# Substitutions in a minibinder against a bacterial octanoyltransferase

The target is a bacterial octanoyltransferase, an enzyme that transfers octanoyl groups during lipoate biosynthesis.

Target sequence: MTSPTETETRAVTVLHAGQMDYTAAWARQRELGRMRSAGTIADTLMLVEHPHTYTFGSRPKPEQLLVPHETLAAQGVALVEADRGGDITYHGPGQIVGYPILKLSRYGGDVLRYLRMLEETIIAALAGYGIAGERIAGLTGVWVGGAKICAIGVKLSASGVTQHGFALNVNTDLRFFEQIIPCGIADRGVTSLERVLGSAPPRAEVEARVIAAFGRVFGAQME

Starting binder, 63 residues: MESFLFFDQVIDGGEKFFIIYESEEDDDDDEIKIEKKILAIIDGDDEKAFKEEFYKLLDEKRR

The predicted pose of the binder on its target:
Amino acid sequence: MTSPTETETRAVTVLHAGQMDYTAAWARQRELGRMRSAGTIADTLMLVEHPHTYTFGSRPKPEQLLVPHETLAAQGVALVEADRGGDITYHGPGQIVGYPILKLSRYGGDVLRYLRMLEETIIAALAGYGIAGERIAGLTGVWVGGAKICAIGVKLSASGVTQHGFALNVNTDLRFFEQIIPCGIADRGVTSLERVLGSAPPRAEVEARVIAAFGRVFGAQME
Amino acid sequence: MESFLFFDQVIDGGEKFFIIYESEEDDDDDEIKIEKKILAIIDGDDEKAFKEEFYKLLDEKRR
Repeated sequence: MTSPTETETRAVTVLHAGQMDYTAAWARQRELGRMRSAGTIADTLMLVEHPHTYTFGSRPKPEQLLVPHETLAAQGVALVEADRGGDITYHGPGQIVGYPILKLSRYGGDVLRYLRMLEETIIAALAGYGIAGERIAGLTGVWVGGAKICAIGVKLSASGVTQHGFALNVNTDLRFFEQIIPCGIADRGVTSLERVLGSAPPRAEVEARVIAAFGRVFGAQME
Repeated sequence: MESFLFFDQVIDGGEKFFIIYESEEDDDDDEIKIEKKILAIIDGDDEKAFKEEFYKLLDEKRR
């Protein structure tokens, strides 16, 4: 007899976390990930905004950050080493950060396809503003005019639950990206909805479009 | 302790690669500590090879 594993309509809880320090949000992701692995909560999309934070990824090197650590600490800018792909990056006010905490098997179980579904989500949201978001072969993220508008990095637990996710620049202060030298893409810039459109849409409107696009791409009821 | 896999897509010298990493988290008496290491490097044009290796490694972590 067939035992359907996922016979119910997919539901994803949207958690609007507001502004959270990066490490606090990371601890929250770990808590949610453990609960999802244990089956005590549904799939969750956590939306958050971070205070000024630089995160180092898979291969941290001191030269990737052009500003002394002491100067950044005096300004209240956080520095965090994270377990994600990619080099150093910036999170800060004006950026929508989304952390899906999903049992990936419910969505096909293919980590590359999952990454492409996150890209598709952002591309669909951008299309609502008349913006053609693009993929670049061999690079993650979503690009507009050759500049990255959304960074994407993911991680998967042994039990198949996702962490990390996407960071979409809405009215992000892109000057913070000028203080870093990411490896492998040094000749590509960053952009934002504000830079592309000439003015930033309201954050809540962009979040709503991202949530709706996520539901369509993942075939899920967003609650 | 829980193990995680993550990956990177990089371009180095005009060639594309997938890099598969492991991280382990230690959340005992200390603050979160992360140890990361490279497990594999795969031709960036070979998605089939990447997926095979990623899930082989993931299955090994379940044991």

The site spans both sides of the target strand V154 to S157. On one side lie the hydrophobic V111, L112 and L115. The other is more polar, with the loops G57 to R59 and A82 to G86 and a helix bearing W26 and R30. The binder meets this surface with three strands and a helix, and its first strand joins the target's through a backbone hydrogen bond from binder L5 to target L156.

All structures and binding outcomes here are computed predictions, not experimental results. Each round modifies the running best, initially the starting design, and is compared with it.

## Round 1: F7M

F7M ranks far lower and is dropped. Binder F7, on the first strand, rests against target V111, L112 and L115, whereas the methionine variant has no reliable placement. A thinner, more flexible side chain probably fills this patch less well than a ring.

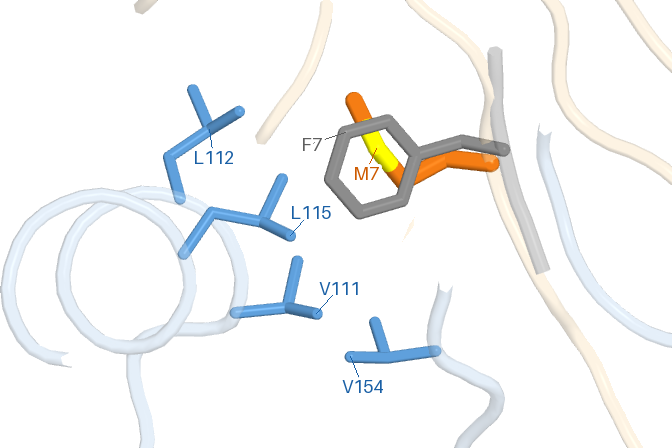
F7M beside target V111, L112, L115 and V154, with the old side chain gray, the new one orange and target residues blue. Dashes in these pictures mark polar contacts in a single prediction; the description keeps to bonds found in a majority of the models.

## Round 2: F4D

F4D ranks about level, so the running best stays. Binder F4 lies along target K155, L156 and S157. Aspartate gives up L156 and sits near the like-charged target D83, but forms a salt bridge with K155, while binder Y21 gains contact with target R59. The gains and losses may cancel.

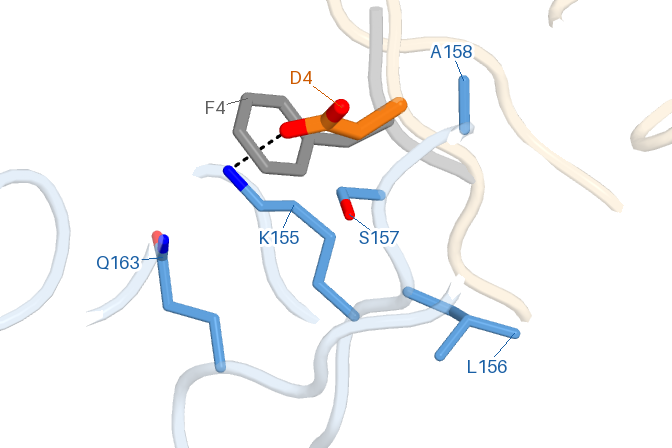
F4D against target K155, L156, S157 and Q163.

## Round 3: D8N

With D8N, predicted binding is essentially unchanged, and D8 is retained. Asparagine in this first-strand position still touches target G85 and hydrogen-bonds to the G86 backbone, but loses the bond to target S58. Neither that bond nor the aspartate's charge seems to contribute much.

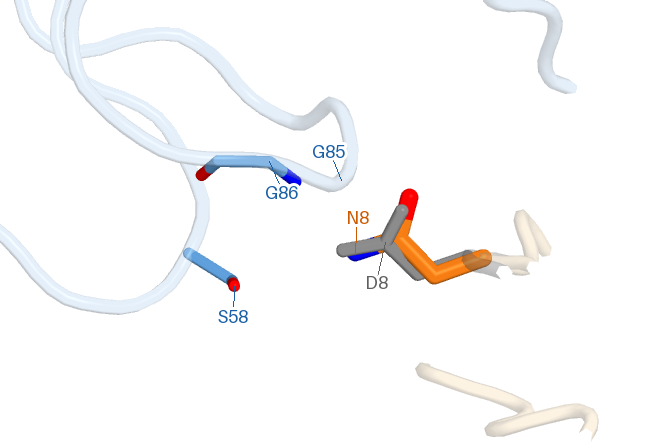
D8N near target S58, G85 and G86.

## Round 4: F4R+Y21R

F4R+Y21R is a far poorer predicted binder and is discarded. It replaces the ring lying on the target strand and the second-strand tyrosine bonded to target S58, leaving no dependable bound structure. Repulsion from target K155 and R59 is plausible, though neither arginine can be singled out.

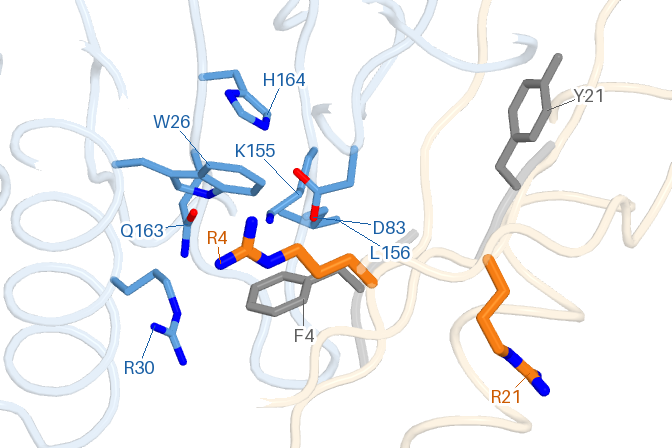
F4R+Y21R laid onto the earlier pose, with target W26, R30, D83 and K155.

## Round 5: F4P

F4P ranks lower, so F4 stays. Of the ring's three target partners, proline keeps only K155. Binder D8 also loses target G85 and G86, although binder V10 gains a backbone hydrogen bond to target G138. Proline suits strands poorly and may shift this one along the interface.

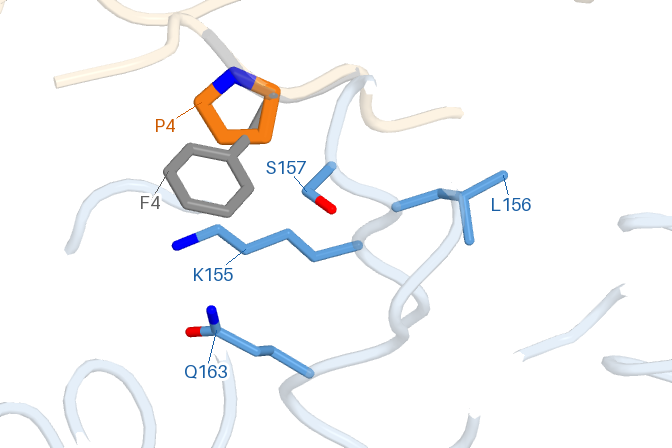
F4P beside target K155, L156 and S157.

## Round 6: F18N+L58Q

The pair F18N+L58Q ranks far lower and is set aside. In the running best, binder F18 on the second strand covers target L112, and binder L58 on the helix meets target L156. The variant's placement is uncertain, perhaps because polar amides make poor partners for leucines.

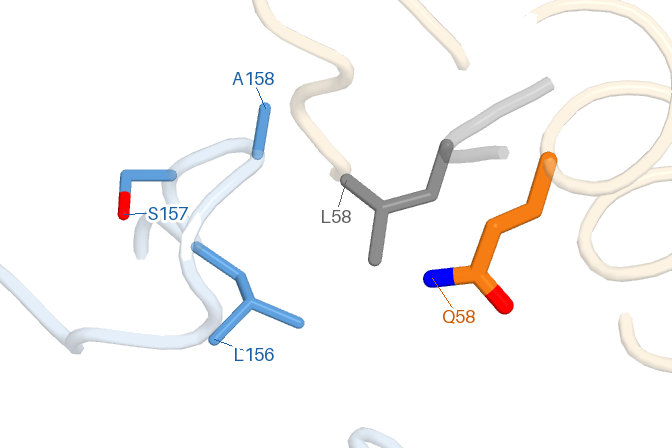
L58Q near target L156, S157 and A158.

## Round 7: Y21D+K51R

Y21D+K51R makes a much poorer predicted binder and is not kept. Binder Y21 hydrogen-bonds to target S58, and binder K51 forms a salt bridge from the helix to target D110. Arginine preserves the charge, making Y21D the more drastic change, but the variant has no trustworthy pose and the two effects cannot be separated.

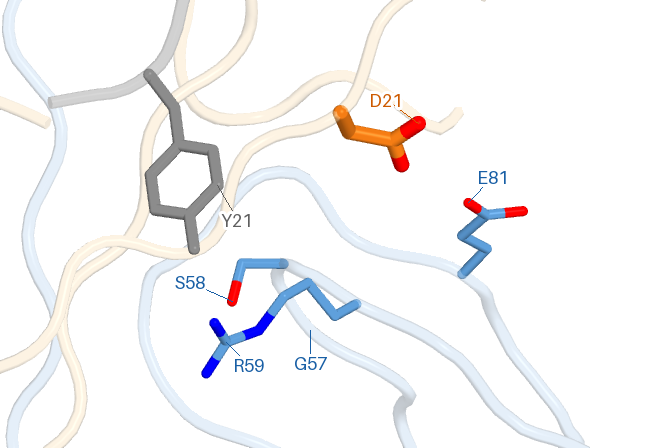
Y21D superimposed on the earlier pose, near target G57, S58, R59 and E81.

## Round 8: I11K

I11K leaves the ranking about where it is, and the running best stands. Binder I11 leans on target L139, while lysine only grazes target A137, and binder Q9 loses contact with target G138. Packing at this end of the first strand appears dispensable.

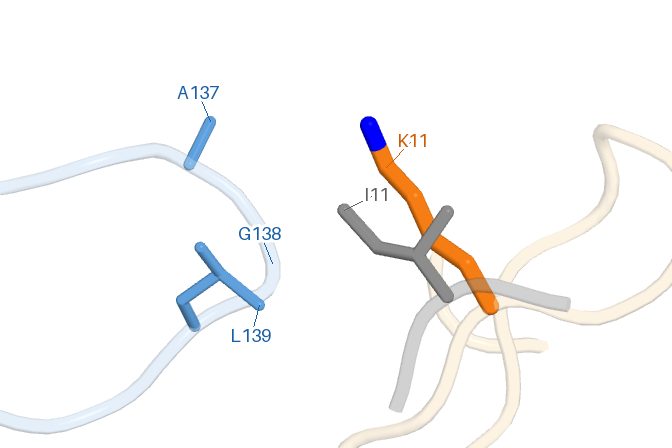
I11K beside target A137, G138 and L139.

## Round 9: F6A+F54M

F6A+F54M ranks lower and is dropped. Binder F6 spans target D83, R84, G85 and K155, of which alanine reaches only R84 and K155. On the binder helix, M54 keeps the phenylalanine's contact with target V111 but loses L156. Reduced packing at either position or both likely accounts for the decline.

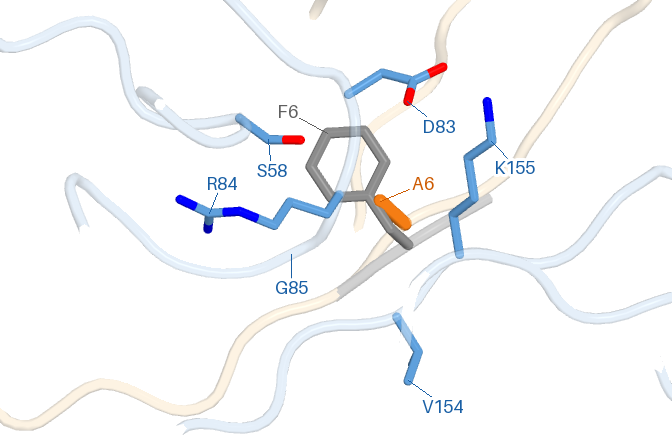
F6A among target D83, R84, G85 and K155.

## Round 10: I11V+F50K

I11V+F50K ranks far below the running best, which stays. Binder I11 touches target L139 and binder F50 covers target V111 and L112, but the variant cannot be placed with confidence. Since position 11 tolerates lysine, the likelier cause is F50K putting a charge against the hydrophobic patch.

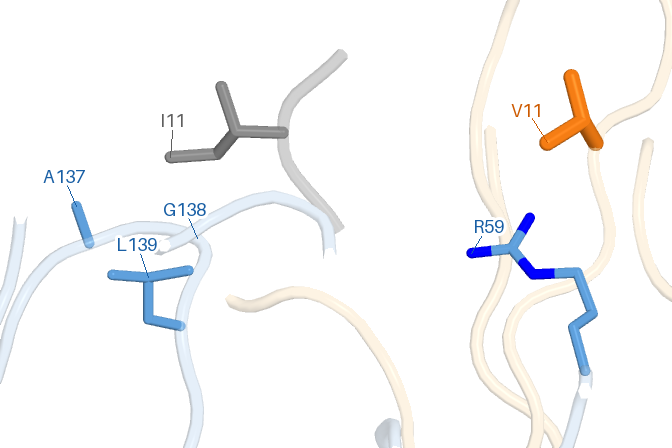
I11V laid onto the earlier pose, near target A137, G138 and L139.

## Round 11: V10T+S23D

V10T+S23D is a far poorer predicted binder and goes no further. Binder V10 only brushes the target, whereas binder S23, on the second strand, hydrogen-bonds to target D83. No reliable complex emerges, possibly because aspartate replaces that hydrogen-bond donor with a repelling charge.

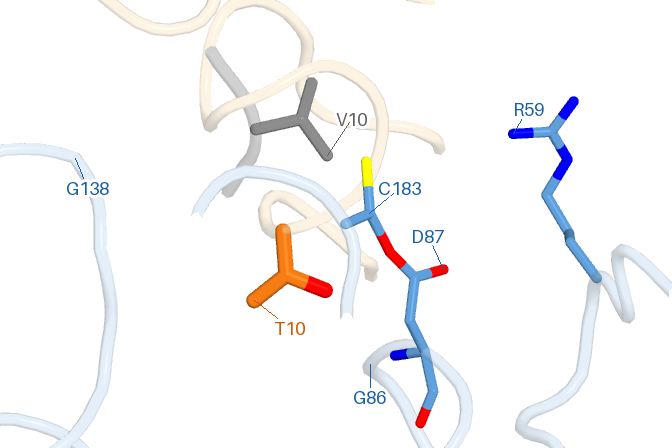
V10T with target R59, G86 and G138.

## Round 12: D8E

D8E ranks higher and becomes the running best. Glutamate keeps the aspartate's contacts with target S58, G85 and G86 and adds a salt bridge to target R59. Binder I34 also picks up target E81. The extra methylene probably brings the charge within reach of R59, which would also explain why neutralizing the shorter aspartate in round 3 costs little.

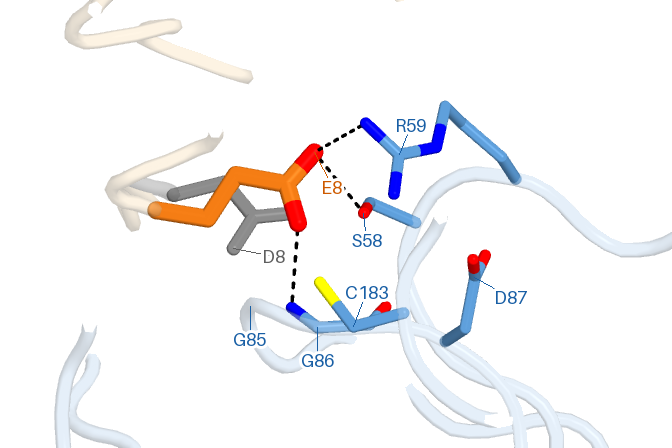
D8E near target S58, R59, G85 and G86.

## Round 13: F50L+L58D

On the D8E design, F50L+L58D ranks far lower and is discarded. Binder F50 sits on target V111 and L112, and binder L58 on target L156 and A158. The variant's pose is unresolved. A smaller side chain at one position and a charge at the other may loosen the helix's hydrophobic face.

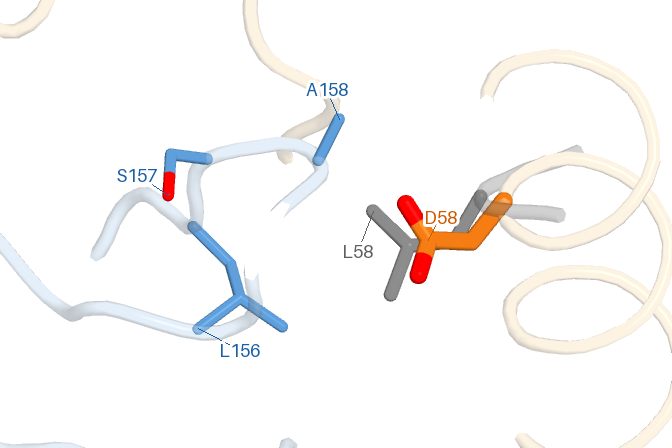
L58D overlaid on the earlier pose, beside target L156, S157 and A158.

## Round 14: E8I+K16P

E8I+K16P gives a much poorer predicted binder, so the D8E design stays. Isoleucine cannot reproduce the polar bonds of binder E8, and proline may distort the second strand where binder K16 touches target G138. Either could explain why no convincing bound arrangement appears.

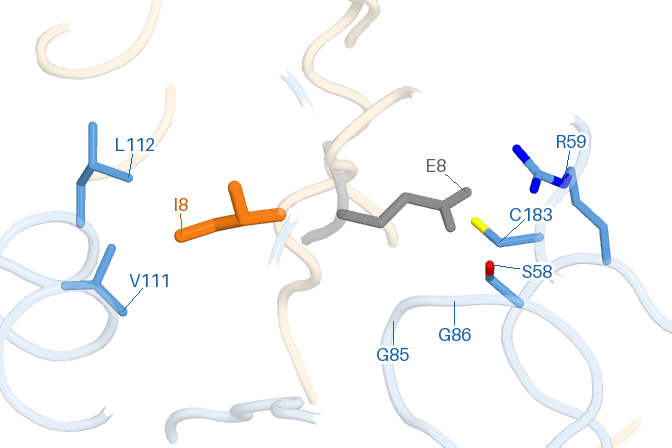
E8I laid onto the earlier pose, with target S58, R59, G85 and G86.

## Round 15: L5V+S23K

L5V+S23K ranks much lower and is not carried forward. Binder L5 bonds to target L156 through its backbone, which valine could also do, and lysine might seem a good replacement for S23 opposite target D83. Yet the variant has no dependable pose. Lysine may be too long for the space, or valine may disturb local packing.

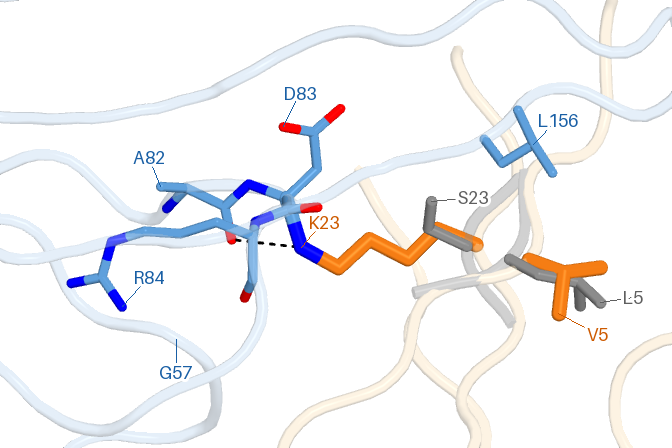
L5V+S23K with target A82, D83, R84 and L156.

## Round 16: F7Y+E25Q

F7Y+E25Q is a poorer predicted binder and is set aside. Binder Y7 keeps the ring's packing and adds a hydrogen bond to the target V111 backbone. Binder Q25 exchanges a salt bridge with target R30 for hydrogen bonds to R30 and D83. Elsewhere, binder E2 gains a salt bridge to R30, while binder Q9 loses target R116 and T140. The new polar contacts apparently do not repay the losses.

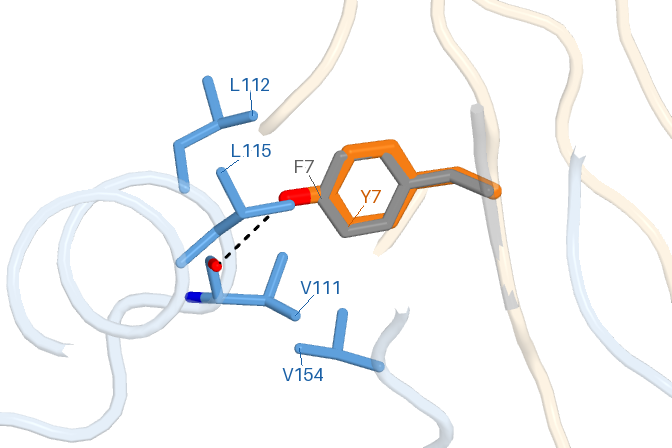
F7Y against target V111, L112, L115 and V154.

## Round 17: D26S+E35K

D26S+E35K ranks higher and takes over as the running best. Neither binder D26, on the second strand, nor E35, on the third, contacts the target steadily. Afterwards S26 just skims target R30, K35 still has no steady partner, and binder E8 and Y21 lose their hydrogen bonds to target S58. The contacts do not explain the gain.

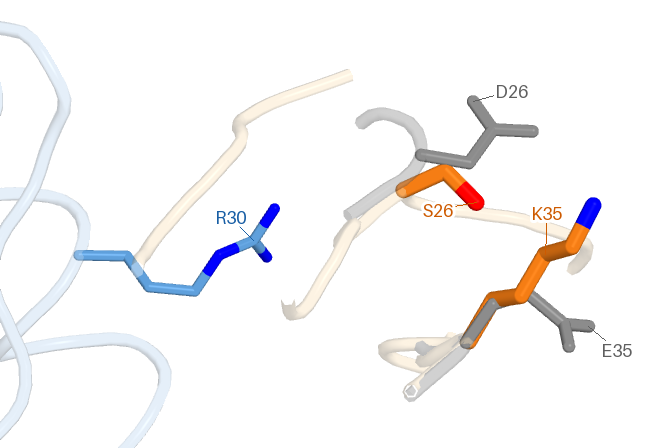
D26S+E35K with target R30.

## The final design and what the target wants

The overall best is D8E+D26S+E35K, which ranks far higher than the start and has a confidently predicted interface.

Final sequence: MESFLFFEQVIDGGEKFFIIYESEESDDDDEIKIKKKILAIIDGDDEKAFKEEFYKLLDEKRR

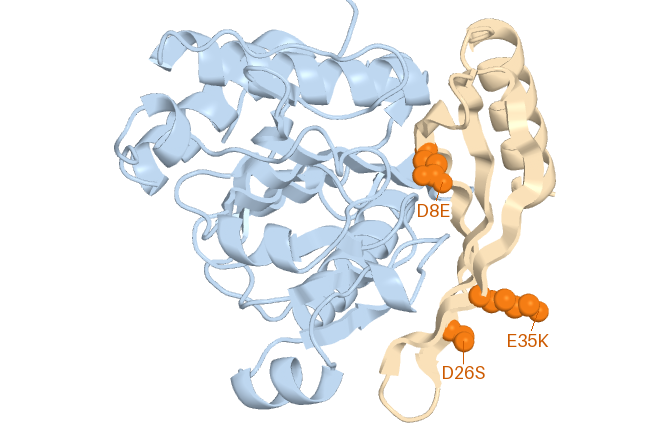
The final complex, with the target pale blue, the binder pale orange and side chains that differ from the start as orange spheres.

The predictions favor a first strand that pairs with target L156 and carries phenylalanine at position 7, against target V111, L112, L115 and V154. Binder F18, F50, F54 and L58 extend this hydrophobic cover, and F6 lies across target D83 to G85. Large nonpolar side chains appear preferable at these five positions, though the evidence comes only from paired substitutions.

On the polar side, the predictions favor glutamate at binder position 8, long enough to reach target R59. Paired substitutions also suggest keeping the small, neutral S23 opposite target D83 and Y21 beside target S58. Binder S26 and K35 are favored together, for reasons that remain unclear.

Binder position 4 tolerates aspartate and position 11 lysine, without predicted gain. The changes to avoid are methionine at 7, proline at 4 and, less certainly, polar or charged residues on the hydrophobic face, a charge of either sign at 23, and arginines at 4 and 21 together.